# Shaping an antibody interface with an archaeal thioredoxin

The target is an archaeal thioredoxin: MEELMRKIPGEEKTGWPNEPIPITDETFQETVQRYPLVVIDCWAPWCAPCLMIAPIIEEMAKDYTGKIVFGKLNTDEAQGIAMKYGIMSIPTLLIFKNGKLVDQSIGAMPRQMLEPKIMKYL

The starting antibody Fv, numbered sequentially along each chain, is: VH: EVQLVQSGAEVKKPGSSVKVSCKASGGTLSRRTISWVRQAPGQGLEWMGGINLILGTANYAQKFQGRVTITADESTSTAYMELSSLRSEDTAVYYCARASGLQHGADIWGQGTLVTVSS VL: NFMLTQPHSVSESPGKTVTISCTRSSGDIGWNEVYWYQQRPGSAPTTVIYRDDERPSGVPDRFSGSIDSSSNSASLTISGLKTEDEADYYCQSFDPSLNIWVFGGGTKLTVL

The two are predicted to dock like this:
Amino acid sequence: MEELMRKIPGEEKTGWPNEPIPITDETFQETVQRYPLVVIDCWAPWCAPCLMIAPIIEEMAKDYTGKIVFGKLNTDEAQGIAMKYGIMSIPTLLIFKNGKLVDQSIGAMPRQMLEPKIMKYL
Amino acid sequence: EVQLVQSGAEVKKPGSSVKVSCKASGGTLSRRTISWVRQAPGQGLEWMGGINLILGTANYAQKFQGRVTITADESTSTAYMELSSLRSEDTAVYYCARASGLQHGADIWGQGTLVTVSS
Amino acid sequence: NFMLTQPHSVSESPGKTVTISCTRSSGDIGWNEVYWYQQRPGSAPTTVIYRDDERPSGVPDRFSGSIDSSSNSASLTISGLKTEDEADYYCQSFDPSLNIWVFGGGTKLTVL
């Protein structure tokens, strides 16, 4: 299990992902503790507003490689984390700094509004 | 069925403070946002602020920044709103509301608490 | 930061249909869910529409909500109007950039 987890899909030679990585109940804690700033996109397949922010998260994951790690958490599959953080509406972004939840962003918005909410934790 | 039950009406003097309680009956406030909304006589609804019980942080409308404090007590499933330096224009009905989700809109409203500030 | 604008009052006869508009001043009405609250005289508000067009349990299906992106507005439609529908109605949305609730100014519905 640990050897499979060492190689995260989309990881660059710096050891940081350049695209959003999938997050499960099992990988959540390791991911938020491994990187100094992690943003988790909580979504579900039936969530139309989640479609608006998905490309924004993909763009930012690429643009902030080495600075911010983005994860995607399907709330239908990762119900343990969804319950722990009281995710009752989606899309919801959970922002972790140094392994601790420091902020959340609820609802859809364009990148120029979303980006500053995340960047203030760099 | 969850209900929000608020403390009773209060009459206050200018310059004093008021603390209104909002208790969840038949459920919990845990992992929710509780908002406070007031309504002056003959006026519309005005959002004052709310508390996010996941983050443990409160957010306030700019108009009330510095005068309002919103807190919660998990052990009693009760939220509180305290408004200081009261003036006659603070005479209003004060409502608590449980958010549908973390910060969206209300799914449950309290019955309201009339606060009268008399000179 | 955006504002929500509602007509001050509307009136209509029993049995007819009324529509109450809620226009967003900046940004897109579809970005953030719109809620509708009914407030009868002397009573607390109650939620009649959440998430643009969904009804809480117990709200009659003659209440409906909709979004119109071309006019940047939300609408509450009440068909088969009854005298008990006479109330003030408020739209509300959430501004996630500031983490605030934004209310419309309210609409007084009179059933003549």
């Amino acid at each position: 299990m640990e050897e499979l987890m060492r190689k995260i899909p989309g990881e660059e030679k710096t050891g940081w992902p350049n695209e959003p990585i999938p997050i499960t109940d099992e990988t959540f804690q390791e991911t938020v503790q491994r990187y100094p700033l992690v943003v988790i996109d909580c979504w579900a397949p039936w969530c139309a507003p989640c479609l608006m922010i998905a490309p924004i998260i993909e763009e930012m994951a690429k643009d902030y490689t080495g600075k911010i790690v983005f994860g995607k958490l399907n709330t239908d599959e990762a119900q343990g984390i969804a319950m722990k953080y009281g995710i009752m509406s989606i899309p919801t972004l959970l922002i972790f700094k140094n392994g601790k939840l420091v902020d959340q962003s609820i609802g859809a918005m364009p990148r120029q509004m979303l980006e500053p909410k995340i960047m203030k934790y760099l | 069925e969850v209900q929000l039950v608020q403390s009773g009406a209060e009459v206050k003097k200018p310059g004093s403070s008021v603390k209104v309680s909002c208790k969840a009956s038949g459920g919990t406030l845990s992992r929710r946002t509780i908002s406070w909304v007031r309504q002056a006589p003959g006026q519309g609804l005005e959002w004052m602020g709310g508390i996010n019980l996941i983050l443990g942080t409160a957010n306030y409308a700019q108009k009330f920044q510095g005068r309002v404090t919103i807190t919660a007590d998990e052990s009693t499933s009760t939220a509180y709103m305290e408004l200081s330096s009261l003036r006659s224009e603070d005479t209003a009905v004060y409502y608590c509301a449980r958010a549908s989700g973390l910060q969206h809109g209300a799914d449950i409203w309290g019955q309201g608490t009339l606060v009268t500030v008399s000179s | 930061n955006f504002m929500l604008t509602q007509p001050h009052s509307v009136s209509e006869s029993p049995g007819k249909t009324v529509t109450i508009s809620c226009t967003r001043s900046s940004g897109d009405i579809g970005w953030n869910e719109v809620y509708w609250y009914q407030q009868r005289p002397g009573s607390a508000p109650t939620t009649v529409i959440y998430r643009d067009d969904e009804r809480p349990s117990g709200v009659p299906d003659r209440f409906s909500g909709s979004i119109d992106s071309s006019s940047n507005s939300a609408s509450l439609t009440i068909s088969g109007l009854k005298t008990e529908d006479e109330a003030d109605y408020y739209c509300q949305s959430f501004d996630p950039s500031l983490n605030i609730w934004v209310f419309g100014g309210g609409t007084k519905l009179t059933v003549l």

All structures and binding outcomes here are predicted, and none is measured.

## Loops around the binding site

The first design carries heavy-chain R31H, in CDR-H1. The starting sequence has no reliable pose on the target, so Arg31 has no assignable contacts. The variant is predicted to underperform the parent sequence, meaning the best design so far. Its pose is also uncertain, and arginine stays.

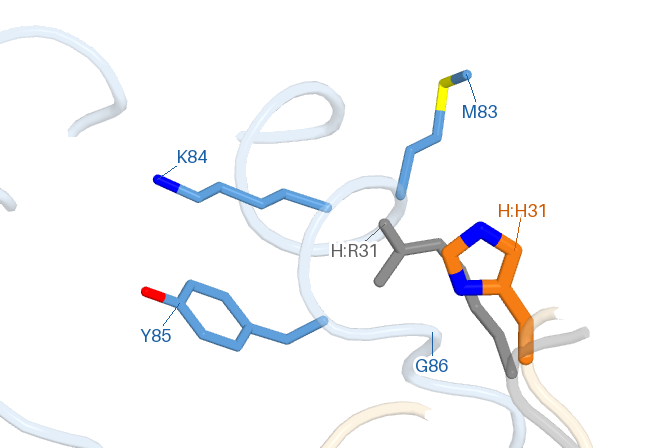
Heavy-chain R31H, with the old side chain gray, the new one orange, and target Met83, Lys84, Tyr85 and Gly86 blue. In every panel, a dashed line is a polar contact in that particular model; some don't hold up in repeat predictions, and the text doesn't count them.

Light-chain W31F shrinks an aromatic side chain in CDR-L1 whose partners are likewise undefined. According to the prediction, this variant binds worse than the parent sequence. The larger indole ring may offer useful surface, but no dependable pose confirms this.

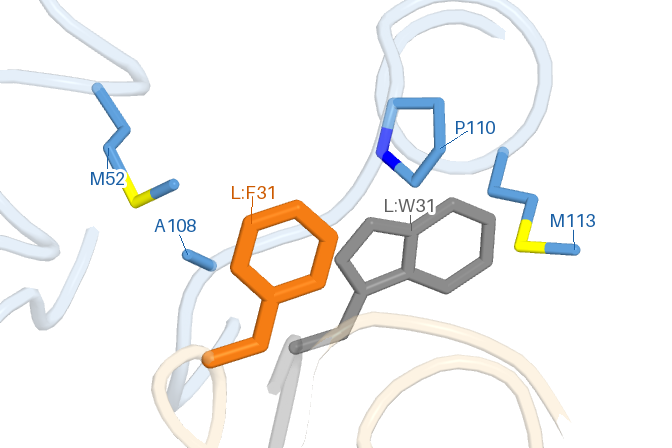
Light-chain W31F with target Met52, Ala108, Pro110 and Met113.

Next door, light-chain N32W replaces a small amide with a bulky ring. Predicted affinity goes down. Neither sequence can be placed with confidence, so the cause remains open.

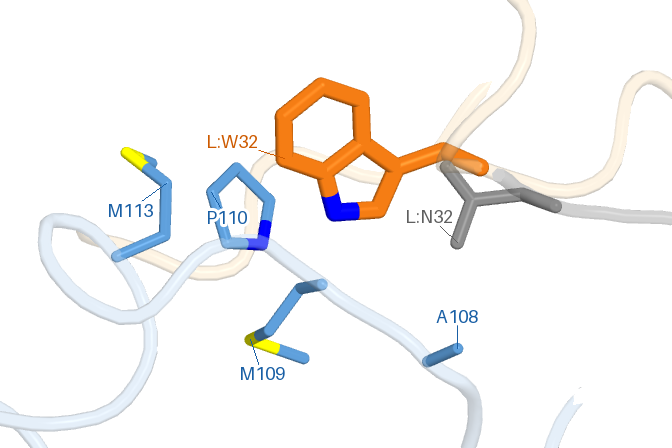
Light-chain N32W with target Ala108, Met109, Pro110 and Met113.

Heavy-chain R32I exchanges a charged CDR-H1 residue for a branched, nonpolar one. The design ranks below the parent sequence in predicted binding, again without contacts to explain why.

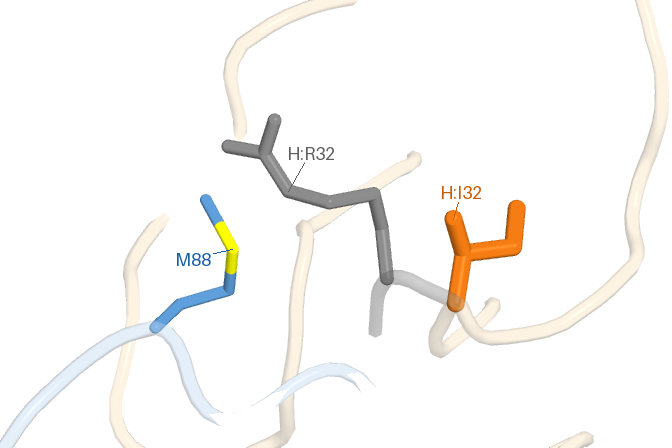
Heavy-chain R32I with target Met88.

Heavy-chain N52T shortens a polar side chain in CDR-H2. The variant is expected to bind more weakly than the parent sequence. Its pose is unresolved, and the starting sequence remains the parent.

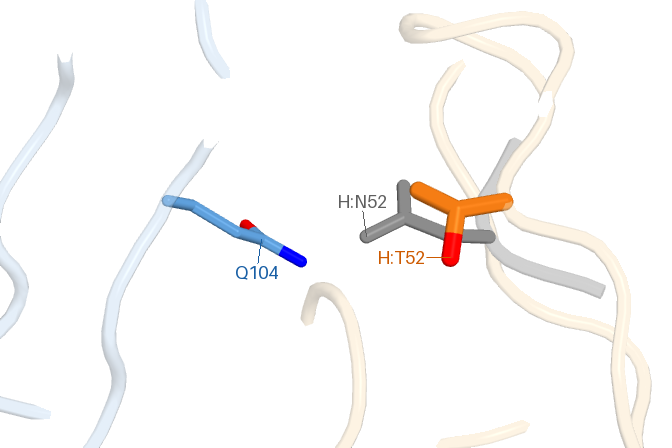
Heavy-chain N52T with target Gln104.

Light-chain P96G removes a proline ring, also without assignable contacts, from CDR-L3. Predicted affinity rises sharply. The antibody now takes a defined pose, in which the Gly96 backbone hydrogen-bonds to target Lys117. Proline restricts backbone angles, whereas glycine allows many, so the loop probably gains access to a shape that fits the target helix. P96G is carried forward.

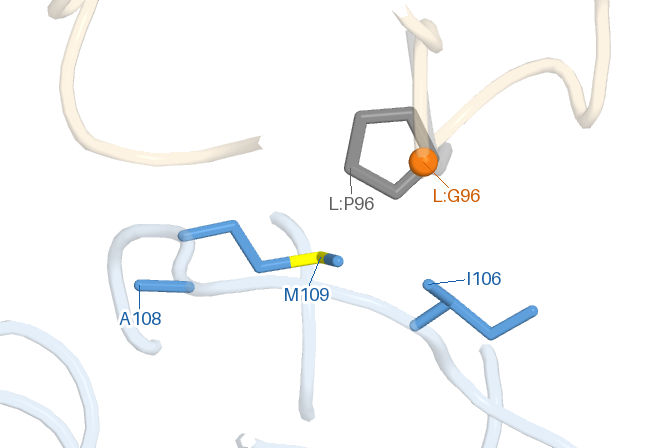
Light-chain P96G with target Ile106, Ala108 and Met109.

## Heavy-chain CDR-H3

Heavy-chain G101L adds a large side chain where Gly101 just grazes target Gly86 and Met88. This design is predicted to fall far short of the parent sequence. It has no reliable pose, which suggests that leucine cannot be accommodated so near the target loop.

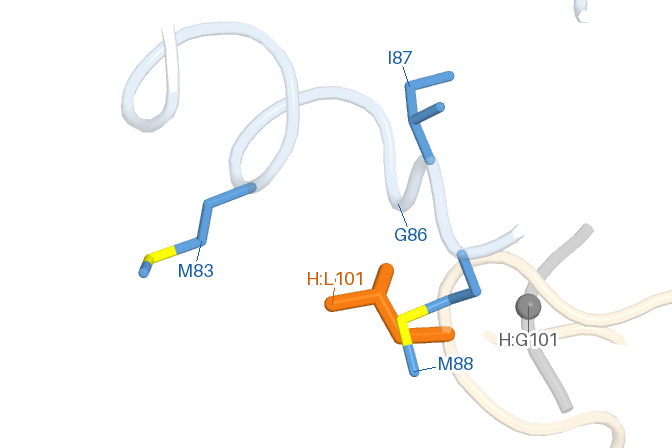
Heavy-chain G101L laid onto the parent's pose, with target Met83, Gly86, Ile87 and Met88.

Heavy-chain L102S replaces a leucine that rests against target Gln104. According to the prediction, the variant binds better than the parent sequence. Ser102 makes only light contact with target Gly86, Gln104 and Ile106. A small hydroxyl group may suit the nearby backbone and glutamine amide better than a bulky hydrocarbon does, although these contacts alone do not explain the gain. L102S joins the parent sequence.

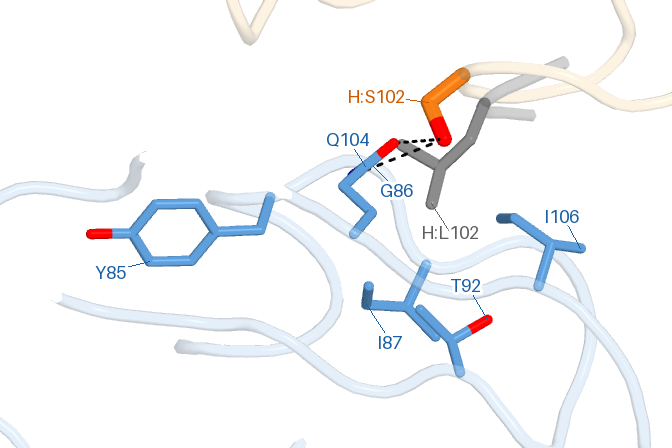
Heavy-chain L102S with target Tyr85, Gly86, Ile87, Thr92, Gln104 and Ile106.

Heavy-chain G101A adds a methyl group to the glycine beside target Gly86 and Met88. Predicted affinity drops steeply. Ala101 packs against Met88, and heavy-chain Arg31 and His104 gain hydrogen bonds to the target backbone at Met83 and Ile106, respectively. However, heavy-chain Leu55 leaves target Val102, and light-chain Trp31 loses both its packing against target Met52 and its backbone bond to target Ala108. Since alanine and leucine both fare badly, the loop probably needs glycine's small size or flexibility.

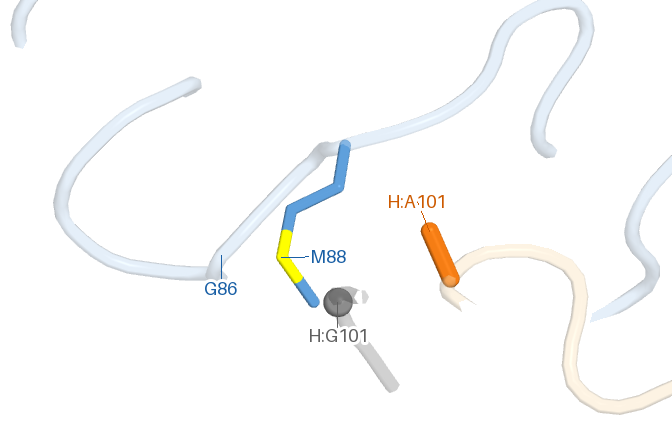
Heavy-chain G101A with target Gly86 and Met88.

Heavy-chain H104D puts a carboxylate where histidine brushes target Ile106. The design is predicted to underperform the parent sequence by a wide margin. The pose becomes uncertain, perhaps because a charge is costly to bury beside isoleucine.

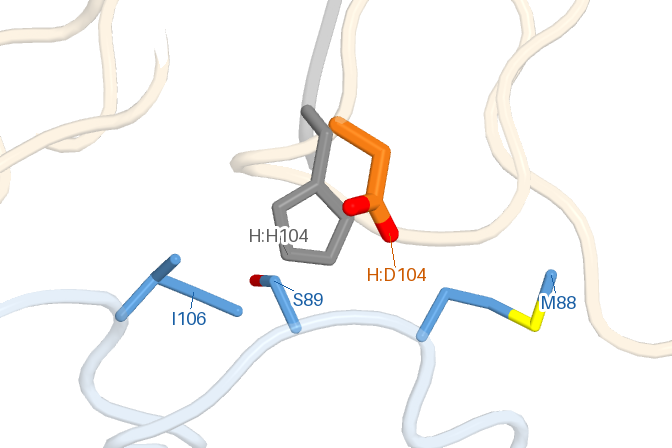
Heavy-chain H104D laid onto the parent's pose, with target Met88, Ser89 and Ile106.

## Light-chain CDR-L2 and CDR-L3

Light-chain R51F replaces a CDR-L2 arginine that hydrogen-bonds to the backbone of target Met88. The variant is expected to bind far worse than the parent sequence. Phe51 finds no steady partner, and the antibody shifts. Heavy-chain Arg32 and His104 gain contacts with target Met88 and Ile106, but heavy-chain Ile54 and Leu55 lose target Tyr85 and Val102, and light-chain Trp31 loses its bond to target Ala108. The arginine's hydrogen bond, which phenylalanine cannot donate, likely helps orient the whole interface.

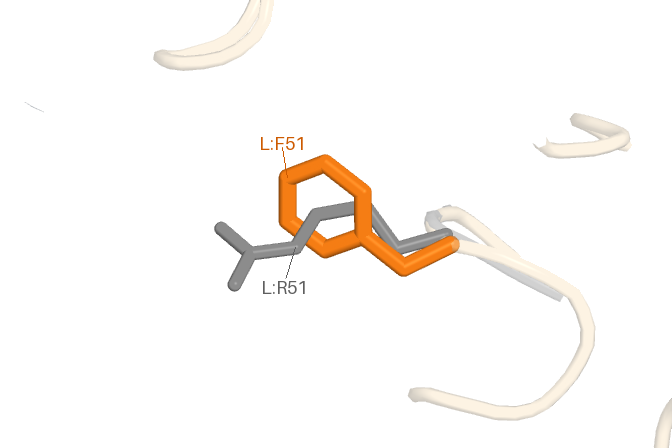
Light-chain R51F, with the parent laid onto the new pose and no target residue close enough to draw.

Light-chain G96Y places an aromatic ring on the residue whose backbone bonds to target Lys117. Predicted affinity goes down. Tyr96 lies against target Met109 and Met113, while heavy-chain Arg31, Arg32 and Gln103 gain contacts with target Gly86, Met88 and Gln104, respectively. Lost are the hydrogen bonds from light-chain Trp31 and Arg51 to the target backbone, and the packing of heavy-chain Leu55 against target Val102. Glycine seems to permit a fit that neither proline nor tyrosine reproduces, and the added contacts apparently do not compensate.

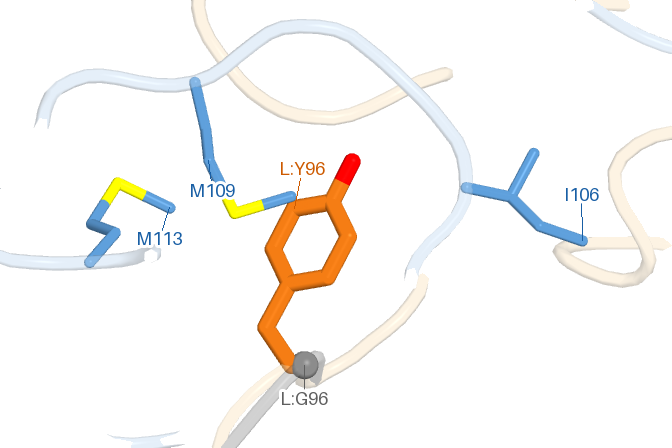
Light-chain G96Y, with the parent laid onto the new pose, beside target Ile106, Met109 and Met113.

Light-chain F94Y adds a hydroxyl to a CDR-L3 ring that sits against target Ile106. The design matches the parent sequence in predicted binding. Tyr94 keeps the same contact, suggesting that the ring does the work. Phenylalanine is retained.

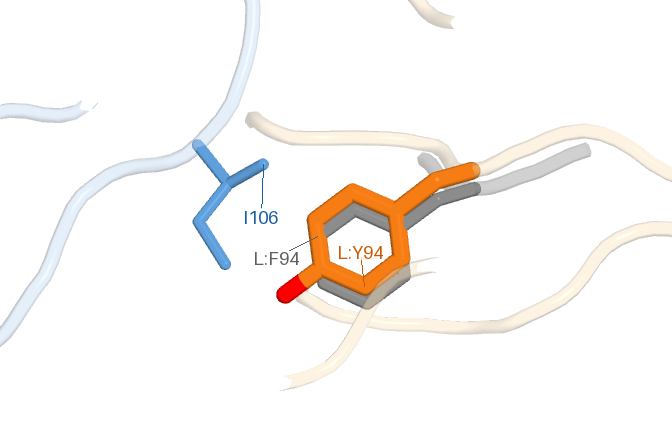
Light-chain F94Y with target Ile106.

## Around target Ile106 and Met52

Heavy-chain H104P substitutes proline for the CDR-H3 histidine that lightly contacts target Ile106. According to the prediction, the variant binds better than the parent sequence. Pro104 now packs against Ile106. Together with the aspartate result, this suggests a preference for a compact, nonpolar residue, and proline may also steady the loop. H104P is carried forward.

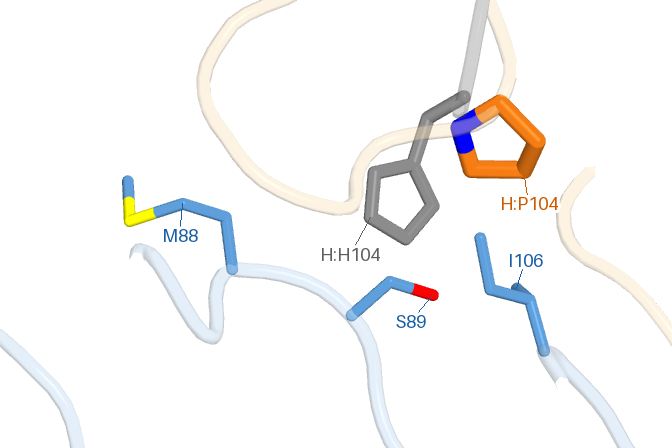
Heavy-chain H104P with target Met88, Ser89 and Ile106.

Light-chain G30L enlarges a CDR-L1 residue that skims target Pro49. Predicted affinity is essentially flat. Leu30 packs against target Met52, but light-chain Asn99 loses its hydrogen bond to target Lys117. The two effects may cancel, and glycine stays.

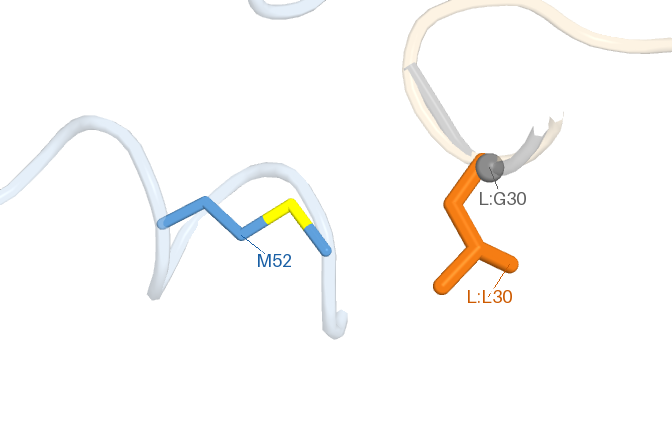
Light-chain G30L with target Met52.

Light-chain N32Y replaces an asparagine in glancing contact with target Ile106, Gly107 and Ala108. The design is predicted to underperform the parent sequence. Tyr32 packs against Ile106 and heavy-chain Gln103 gains a bond to the backbone of target Ser89, but heavy-chain Leu55 loses its packing against target Gln104. Tryptophan also ranks below asparagine here, so a large ring may disturb how the neighbouring loops sit.

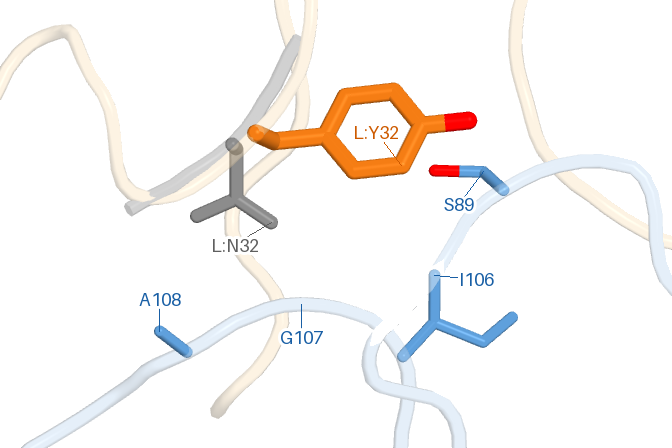
Light-chain N32Y with target Ser89, Ile106, Gly107 and Ala108.

## The whole interface

The best design combines light-chain P96G with heavy-chain L102S and H104P. It has a confidently modelled interface and is predicted to bind far better than the starting sequence.

Its sequence is: VH: EVQLVQSGAEVKKPGSSVKVSCKASGGTLSRRTISWVRQAPGQGLEWMGGINLILGTANYAQKFQGRVTITADESTSTAYMELSSLRSEDTAVYYCARASGSQPGADIWGQGTLVTVSS VL: NFMLTQPHSVSESPGKTVTISCTRSSGDIGWNEVYWYQQRPGSAPTTVIYRDDERPSGVPDRFSGSIDSSSNSASLTISGLKTEDEADYYCQSFDGSLNIWVFGGGTKLTVL

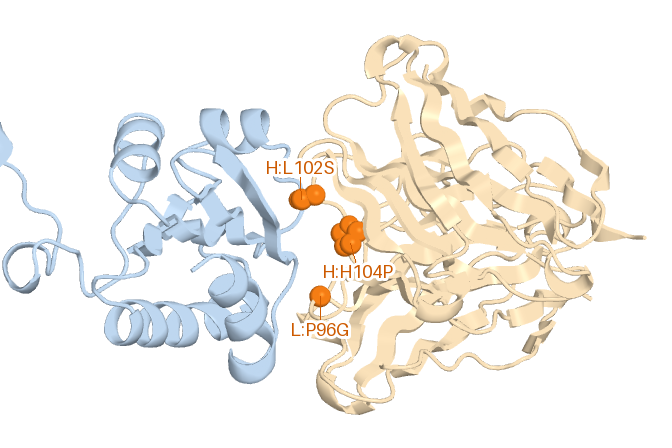
The final complex, with the target pale blue, the antibody pale orange, and side chains that differ from the start as orange spheres.

The predictions favor a binder that covers the target's nonpolar side chains. Target Ile106 takes a compact proline at heavy-chain 104 and an aromatic ring, phenylalanine or tyrosine, at light-chain 94. Light-chain Trp31 spreads across target Met52, Ala108, Met109 and Pro110, and pairs its backbone with that of Ala108. On the heavy chain, Ile54 meets target Tyr85, Leu55 lies along target Leu101, Asp103 and Gln104, and Gln103 rests on target Met88. Light-chain Ser97 adds packing against target Met113.

They also favor polar partners for the target loop from Gly86 to Ser89. In the final model, the small heavy-chain Ser102 hydrogen-bonds to the backbone of Gly86, Met88 and Ser89, while light-chain Arg51 bonds to the Met88 backbone and light-chain Glu33 to Ser89. Elsewhere, heavy-chain Asn52 bonds to target Gln104, and light-chain Gly96 and Asn99 to target Lys117.

Finally, the predictions favor glycine at heavy-chain 101 and light-chain 96, and the original arginines at heavy-chain 31 and 32 over the replacements tried. They disfavor aspartate at heavy-chain 104, large rings at light-chain 32, a smaller ring at light-chain 31, and extra packing gained at the expense of the light chain's hydrogen bonds to the target backbone.